Interviewer: The target, annotated as angiotensin-converting enzyme 2 from Mesangiospermae, has this sequence: MGSPDSVEYIRMVHHLIEECIVFKMNKEECMEALTKHANVNPIIASTVWKELEKENKEFFEDYNKEIEERASSSAETDESSETSQVTDDASIN

The starting minibinder is: SELEEILRIIEEFFEKNPEIRERFEIYVRFMISIVMSPDVDRRTRRRYLRGFLRFLRRIFRQIARESRDDPEIYREASRAERLFGRILRRQ

Predicted structure:
Amino acid sequence: MGSPDSVEYIRMVHHLIEECIVFKMNKEECMEALTKHANVNPIIASTVWKELEKENKEFFEDYNKEIEERASSSAETDESSETSQVTDDASIN
Amino acid sequence: SELEEILRIIEEFFEKNPEIRERFEIYVRFMISIVMSPDVDRRTRRRYLRGFLRFLRRIFRQIARESRDDPEIYREASRAERLFGRILRRQ
């Protein structure tokens, strides 16, 4: 059970979630995308998402409101170019 | 199609730069798979395509920043970033 491999895996999952946020996915869409398109362990995906929400409560409150507003309106503009903010600069690669 | 144009730009750069491809391949492939998913409607697919383009601009900007010492890579990454920007503005 290698500790460095687990850290790299969690970091990868974190970055994949950041990409789901670029797609404006809610949590359920993101979990489905991670498991379906990246074969991510669903427990780990859920855990990493929850950690991000806890550490970035204000961002996710605004983010979730934006997603709900888009779903209930006919808005066609994508005004959320700042969604990358929660991801920080991902130069960790 | 615009997706075909996007994929061609990516493939051309990655073929010349396999070390860079190896670094970003998993994320690019993940996003391509999502954009091409048969389960999404046209409006959602358009949203995903715009997101993919924003992602591509970000990573190619990063590649250019990290490759300032290699003029060919810097020039090609900067050009790709601009091409993705033009496509994004058409969306």

Where do they meet?

Designer: Binder helices 2 and 3 lie against a mostly helical patch of the target. It offers nonpolar side chains such as Leu16, Phe23 and Met25, alongside the polar Glu19, Lys36 and His37. All structures and outcomes here are computed predictions, untested by experiment. Each variant edits the best binder so far, the incumbent, and is compared with it.

Interviewer: Quick sanity check on M31V with F55Y: gain, loss, or wash?

Designer: A predicted loss. In the incumbent, Met31 on helix 2 rests against the target's Glu19 and Phe23, and Phe55 on helix 3 also meets Glu19. The variant has no reliable docking position. Valine is shorter and branched, and tyrosine adds a hydroxyl, but this pairing can't separate their effects.

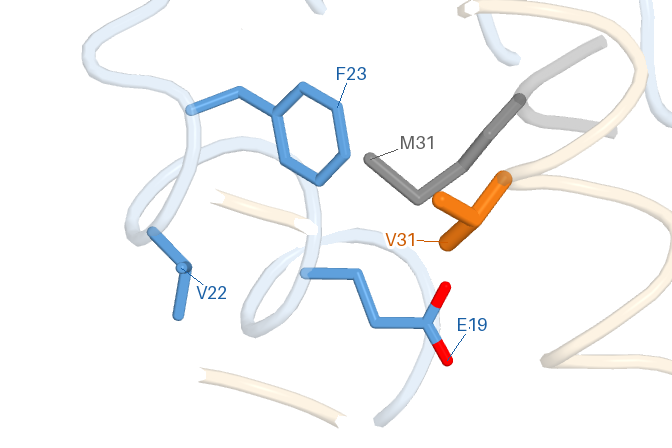
M31V beside target Glu19, Val22 and Phe23, with the old side chain gray, the new one orange and target residues blue. Throughout, dashed lines are the polar contacts of just the one model drawn; some don't hold up in repeat predictions, and the text doesn't count them.

Interviewer: Does M31K with Q62H impair binding?

Designer: Yes, predicted binding is severely impaired, and the model can't place the binder with confidence. Gln62, on helix 3, has no lasting target contact to lose. Lysine at 31 might seem a partner for the target's Glu19, but burying its charge beside Phe23 could be costly. Either edit may contribute.

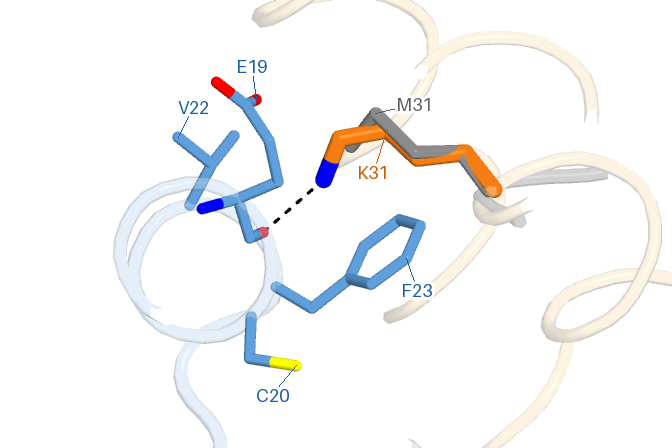
M31K with target Glu19, Cys20, Val22 and Phe23.

Interviewer: Would you expect R65A to destabilise the complex?

Designer: No, predicted stability stays about the same. Neither arginine nor alanine at this helix 3 position keeps in contact with the target, so the incumbent stays.

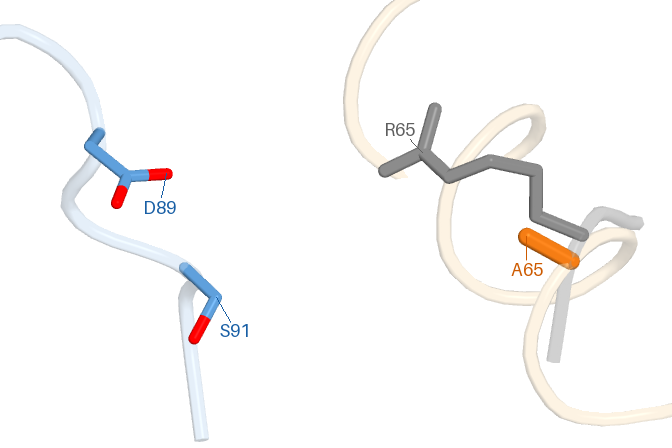
R65A with target Asp89 and Ser91.

Interviewer: Is F52Q a gain, a loss, or a wash?

Designer: A loss, as modelled. Phe52 on helix 3 only grazes the target's Phe23, yet glutamine leaves the docking uncertain. That slight contact hardly explains it; perhaps the ring also supports the binder's own helix packing, which a polar amide would do poorly.

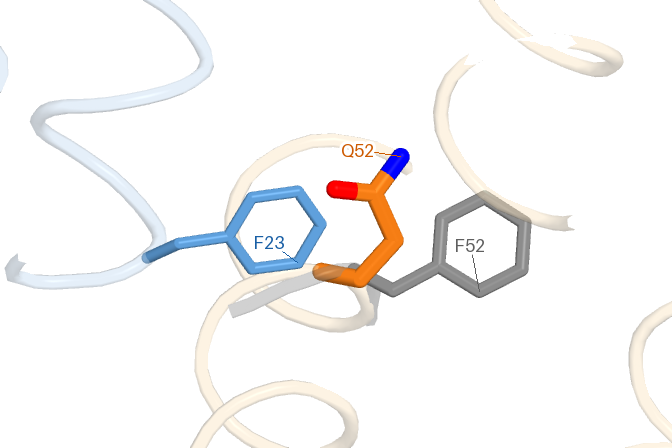
F52Q, laid onto the earlier design's pose, with target Phe23.

Interviewer: Does M31E on its own impair binding?

Designer: Yes, predicted binding weakens, and no dependable complex emerges. Glutamate replaces a neutral side chain lying against the target's Glu19 and Phe23. I'd infer that an acid is unwelcome between another acid and a nonpolar ring.

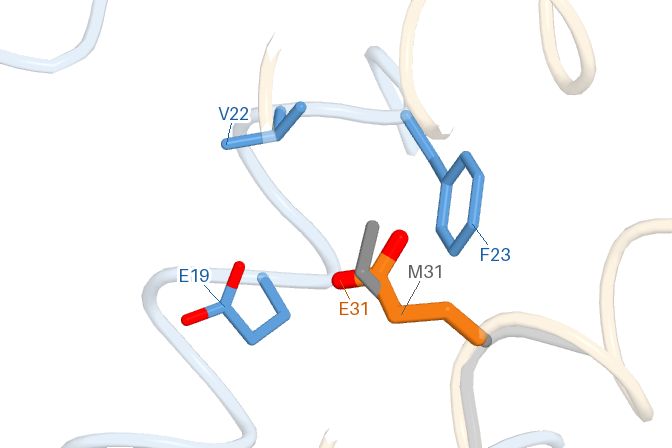
M31E, laid onto the earlier design's pose, with target Glu19, Val22 and Phe23.

Interviewer: Would you expect Y27W to destabilise the complex?

Designer: No, computed stability is roughly unchanged. On helix 2, tryptophan keeps tyrosine's contacts with the target's His15 and Leu16 and also reaches Met12. Binder Tyr48 gains a hydrogen bond to target Glu29. But the binder loses Ser33's hydrogen bond to His37, Val35's contact with Phe23 and Asp39's salt bridge to Lys36. The changes seem to cancel, and we keep tyrosine.

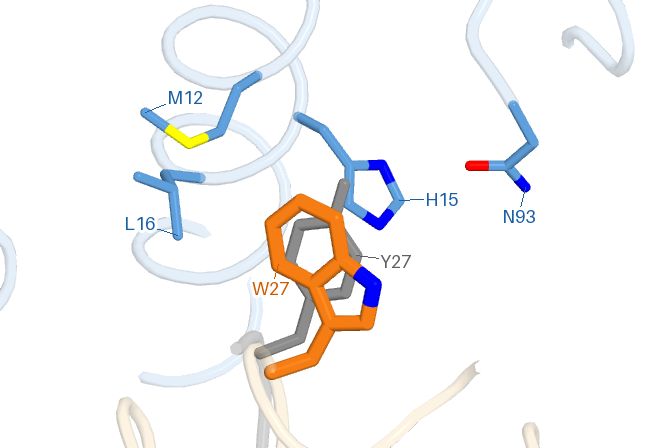
Y27W with target Met12, His15, Leu16 and Asn93.

Interviewer: Quick check on R65M: gain, loss, or wash?

Designer: A predicted wash. Methionine offers a long nonpolar chain in place of the charge, but like arginine it finds no steady partner on the target.

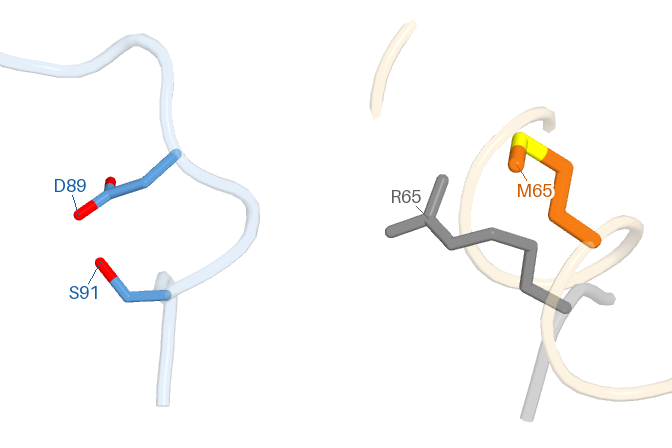
R65M with target Asp89 and Ser91.

Interviewer: Does R65K impair binding?

Designer: No, modelled binding is left intact. Lysine keeps the positive charge and likewise stays unengaged. Position 65 seems indifferent to these changes of size and charge, and Arg65 remains.

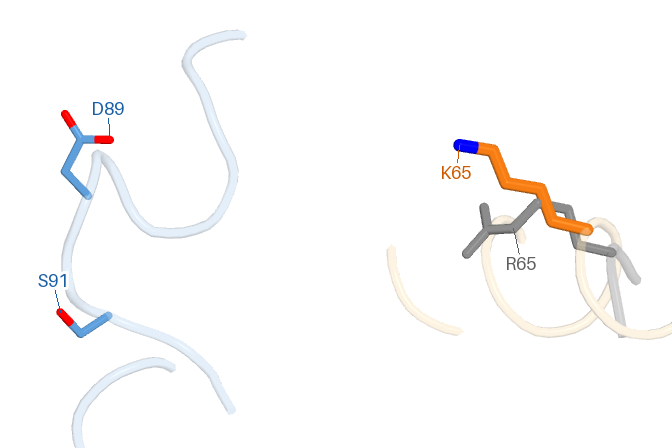
R65K with target Asp89 and Ser91.

Interviewer: Would you expect F30M to destabilise the complex?

Designer: Yes, the prediction is strong destabilisation. Phe30 on helix 2 nestles among the target's Leu16, Glu19, Cys20, Ala33, Leu34, His37 and Ala38. With methionine, the binder has no convincing placement. A flexible, narrow chain probably can't fill that pocket as a broad, rigid ring does.

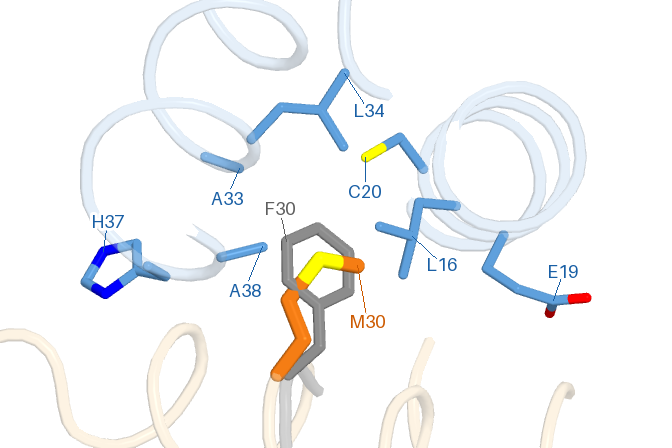
F30M amid target Leu16, Glu19, Cys20, Ala33, Leu34, His37 and Ala38.

Interviewer: And Y48I with R54H: gain, loss, or wash?

Designer: A large predicted loss. Both sit on helix 3, where Tyr48 covers the target's Phe23 and Met25 and Arg54 forms a salt bridge with its Asp78. The variant's docking is unresolved. Isoleucine lacks the ring's reach, and histidine is shorter than arginine and mostly neutral, so either could be responsible.

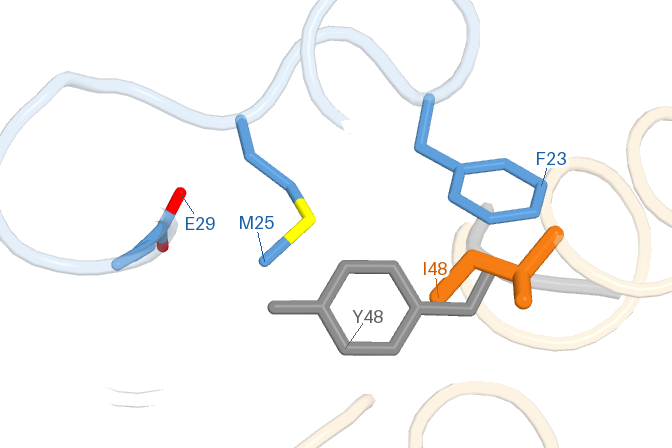
Y48I with target Phe23, Met25 and Glu29.

Interviewer: Does M31Y impair binding?

Designer: Yes, heavily, according to the prediction, which gives no trustworthy pose. Where methionine can bend around the target's Glu19 and Phe23, a rigid ring may simply be too bulky.

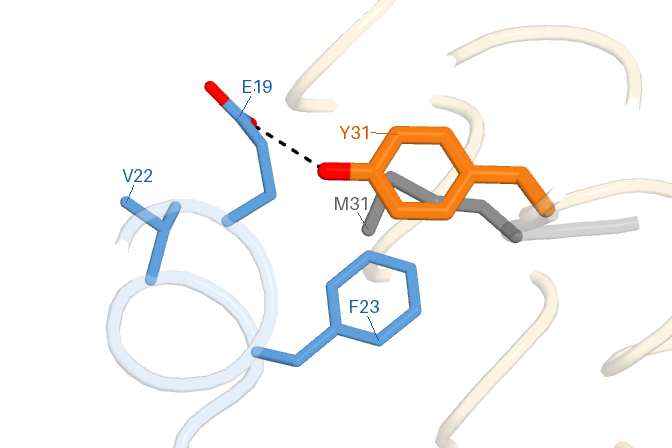
M31Y with target Glu19, Val22 and Phe23.

Interviewer: Would you expect F30L with R43Q to destabilise the complex?

Designer: Yes, it is predicted to be much less stable, with no settled docking. Arg43 on helix 3 merely brushes the target's Ser74, Ala75 and Glu76, whereas Phe30 fills the pocket. Given the methionine result, I suspect leucine leaves that space underfilled, though this variant doesn't isolate it.

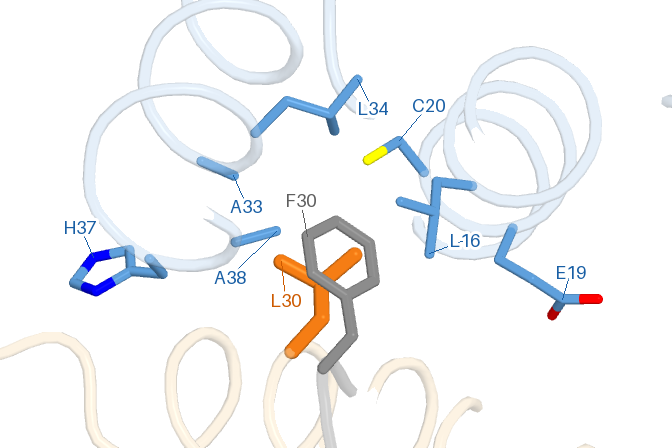
F30L amid target Leu16, Glu19, Cys20, Ala33, Leu34, His37 and Ala38.

Interviewer: Sanity check on S37D with S78R: gain, loss, or wash?

Designer: A predicted gain, and both edits enter the new incumbent. Ser37, in the loop after helix 2, scarcely reaches the target's Lys36 and His37. Aspartate forms a salt bridge with Lys36, and both hydrogen-bonds to His37 and rests against it. Binder Val35 loses its packing on target Phe23. Position 78, on helix 4, has no steady target contact before or after, so aspartate is the likelier contributor, though the edits aren't separated.

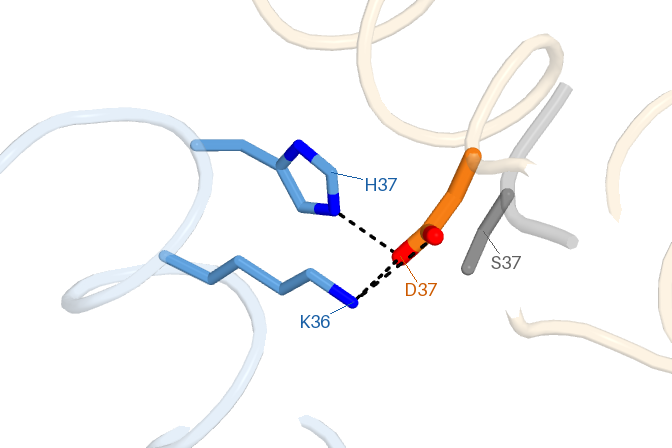
S37D with target Lys36 and His37.

Interviewer: Does R23A with V35N impair binding?

Designer: Yes, predicted binding falls sharply, and the binder's position becomes uncertain. On helix 2, Arg23 has no persistent target contact and Val35 only skims the target's Phe23, so lost contacts explain little. Asparagine may be a poor fit beside that ring or in the helix, but that is conjecture.

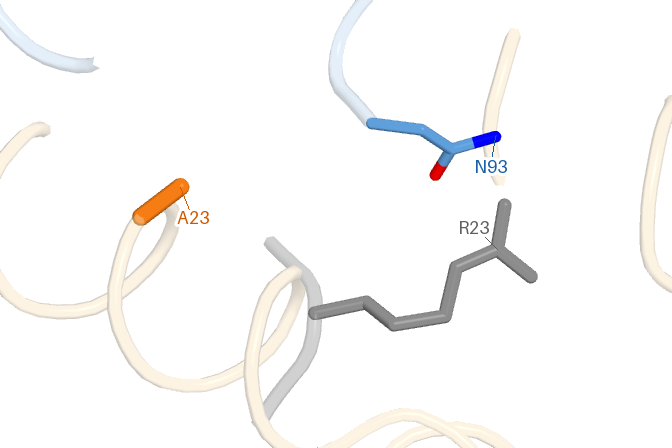
R23A, laid onto the earlier design's pose, with target Asn93.

Interviewer: Would you expect I26V with M31Y to destabilise the complex?

Designer: Yes, greatly, in the model, which finds no secure pose. Valine shortens Ile26, a helix 2 residue touching the target's Met12. Tyrosine at 31, facing target Glu19 and Phe23, already fared very poorly alone, so we learn little about valine.

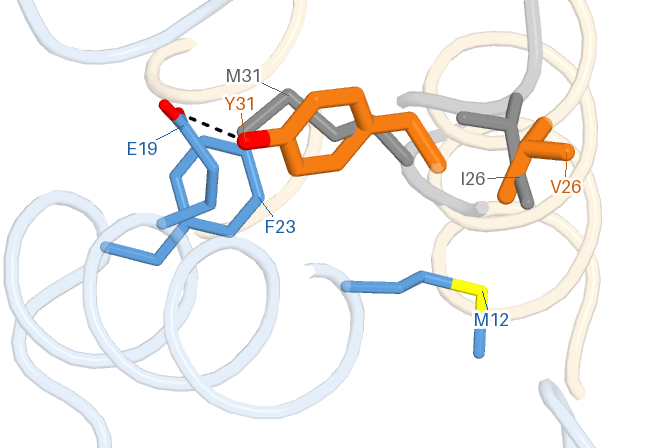
M31Y and I26V with target Met12, Glu19 and Phe23.

Interviewer: D37T with R50F: gain, loss, or wash?

Designer: A computed loss. Threonine gives up Asp37's salt bridge to target Lys36 and hydrogen bond to His37, retaining only a faint touch on His37. The binder shifts, and its Asp39 also loses Lys36. Position 50 on helix 3 has no steady target contact with either side chain. That supports a role for the acid at 37, without clearing Phe50.

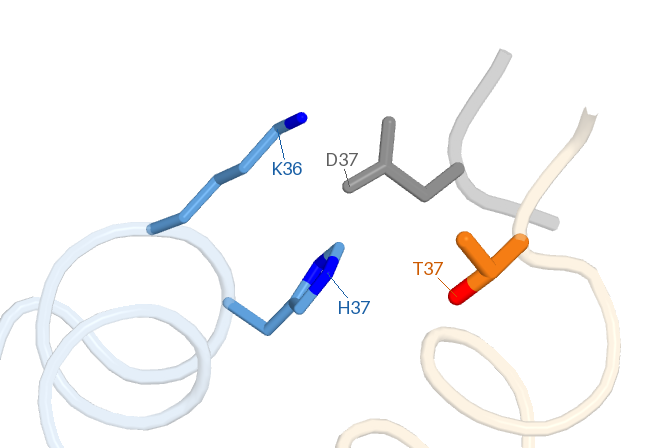
D37T with target Lys36 and His37.

Interviewer: Does F55Y alone impair binding?

Designer: No, it greatly improves predicted binding and becomes the incumbent. The ring still lies against the target's Glu19, and the hydroxyl adds hydrogen bonds to Glu19 and His15. Binder Tyr27 picks up contact with Glu19 and Met31 with Val22, while Arg58 loses its salt bridge to Glu19. Tyrosine may suit this partly polar surface better than phenylalanine. It also casts suspicion on valine in the earlier M31V pairing, although the background has since changed.

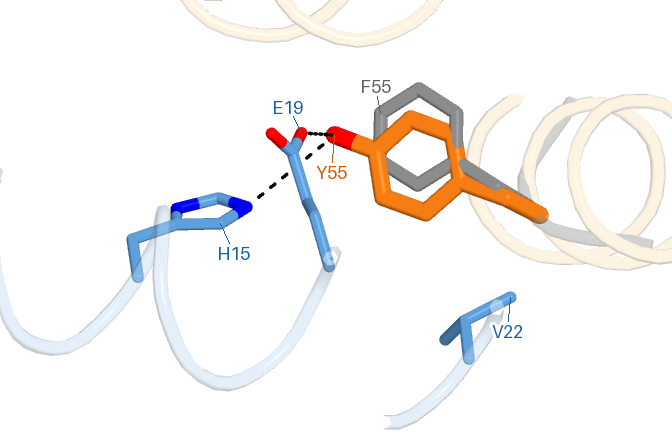
F55Y, with the old binder laid onto the new pose, beside target His15, Glu19 and Val22.

Interviewer: Would you expect Y55L to destabilise the complex?

Designer: No, predicted stability is about the same, and Tyr55 stays. Leucine loses both hydrogen bonds but nestles against the target's Glu19, Val22 and Phe23 as the binder shifts. Binder Tyr48 gains a hydrogen bond to Glu29, and Phe52 settles on Phe23. Meanwhile, the binder's Phe30, Met31 and Val35 lose contact with Glu19, Val22 and Phe23, respectively. So the hydroxyl isn't essential: different packing can apparently do as well.

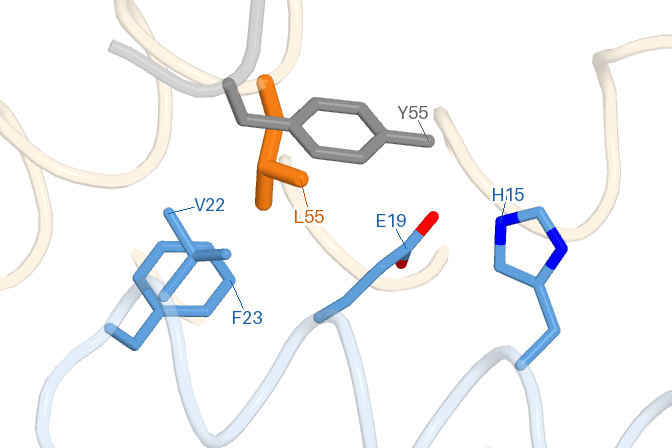
Y55L with target His15, Glu19, Val22 and Phe23.

Interviewer: Quick check on M31G: gain, loss, or wash?

Designer: A predicted gain, and it is carried forward. Methionine lies against the target's Glu19, Val22 and Phe23, whereas glycine hardly touches Glu19 and Phe23. The target's Ile92 now meets binder Phe24 and Tyr27, and its backbone accepts a hydrogen bond from binder Arg23. The binder loses Tyr27's contact with Glu19, Val35's with Phe23, and Arg47's hydrogen bond to the Phe23 backbone. Glycine usually costs helix stability, but here removing the side chain may relieve crowding. That would fit the poor showing of the other replacements, though they came in earlier backgrounds.

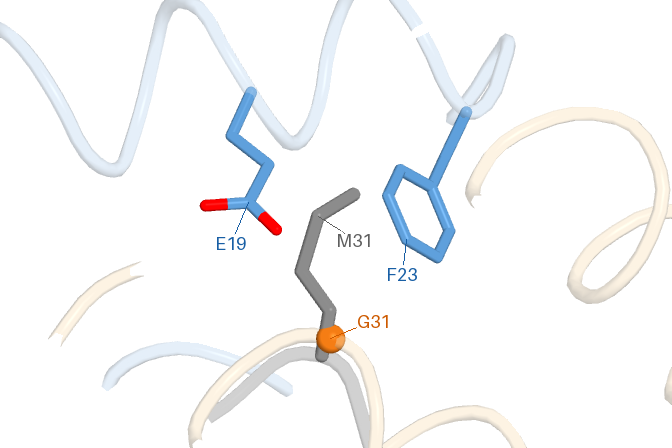
M31G, with the old binder laid onto the new pose, beside target Glu19 and Phe23.

Interviewer: Which design comes out best overall?

Designer: The one carrying M31G, S37D, F55Y and S78R. It is predicted to bind far better than the start, with a confidently modelled interface. Its sequence is: SELEEILRIIEEFFEKNPEIRERFEIYVRFGISIVMDPDVDRRTRRRYLRGFLRYLRRIFRQIARESRDDPEIYREARRAERLFGRILRRQ

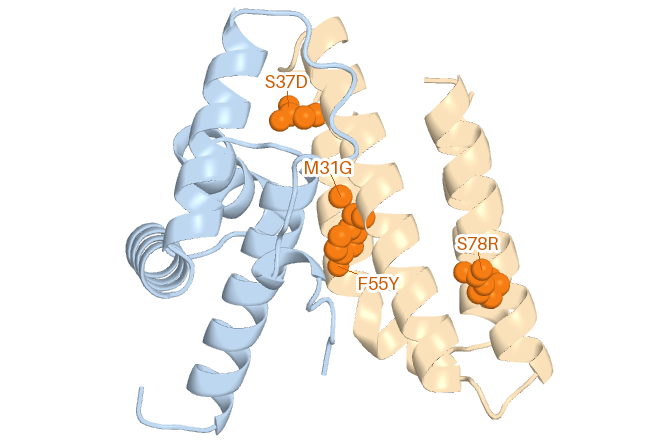
The final complex, with the target pale blue, the binder pale orange and side chains that differ from the start as orange spheres.

Interviewer: What does this target want from a binder?

Designer: The predictions favor a nonpolar core built around phenylalanine at binder position 30, in the pocket lined by the target's Leu16, Cys20 and Leu34. Around it, binder Ile34, Tyr48 and Phe52 cover target Phe23, while Ile26 and an aromatic at 27 meet the Met12 region. At 31 they favor glycine, and at 55 either tyrosine or leucine against the target's Glu19 and Val22. In the final model Tyr55 holds that place by packing, without its earlier hydrogen bonds.

At the rim, they favor acids at binder positions 37 and 39 facing target Lys36, with Asp37 and Ser33 hydrogen-bonding to His37. The binder's Arg47 and Arg58 pair with the target's Glu29 and Asp88, though no variant tests those bridges. Position 65 accepts every replacement tried.

The predictions argue against swapping the ring at 30 for an aliphatic chain, putting charge or a bulky ring at 31, or placing glutamine at 52. Changes to Tyr48, Arg54, Arg23, Val35 or Asp37 also deserve caution, although their predicted losses come only from paired edits.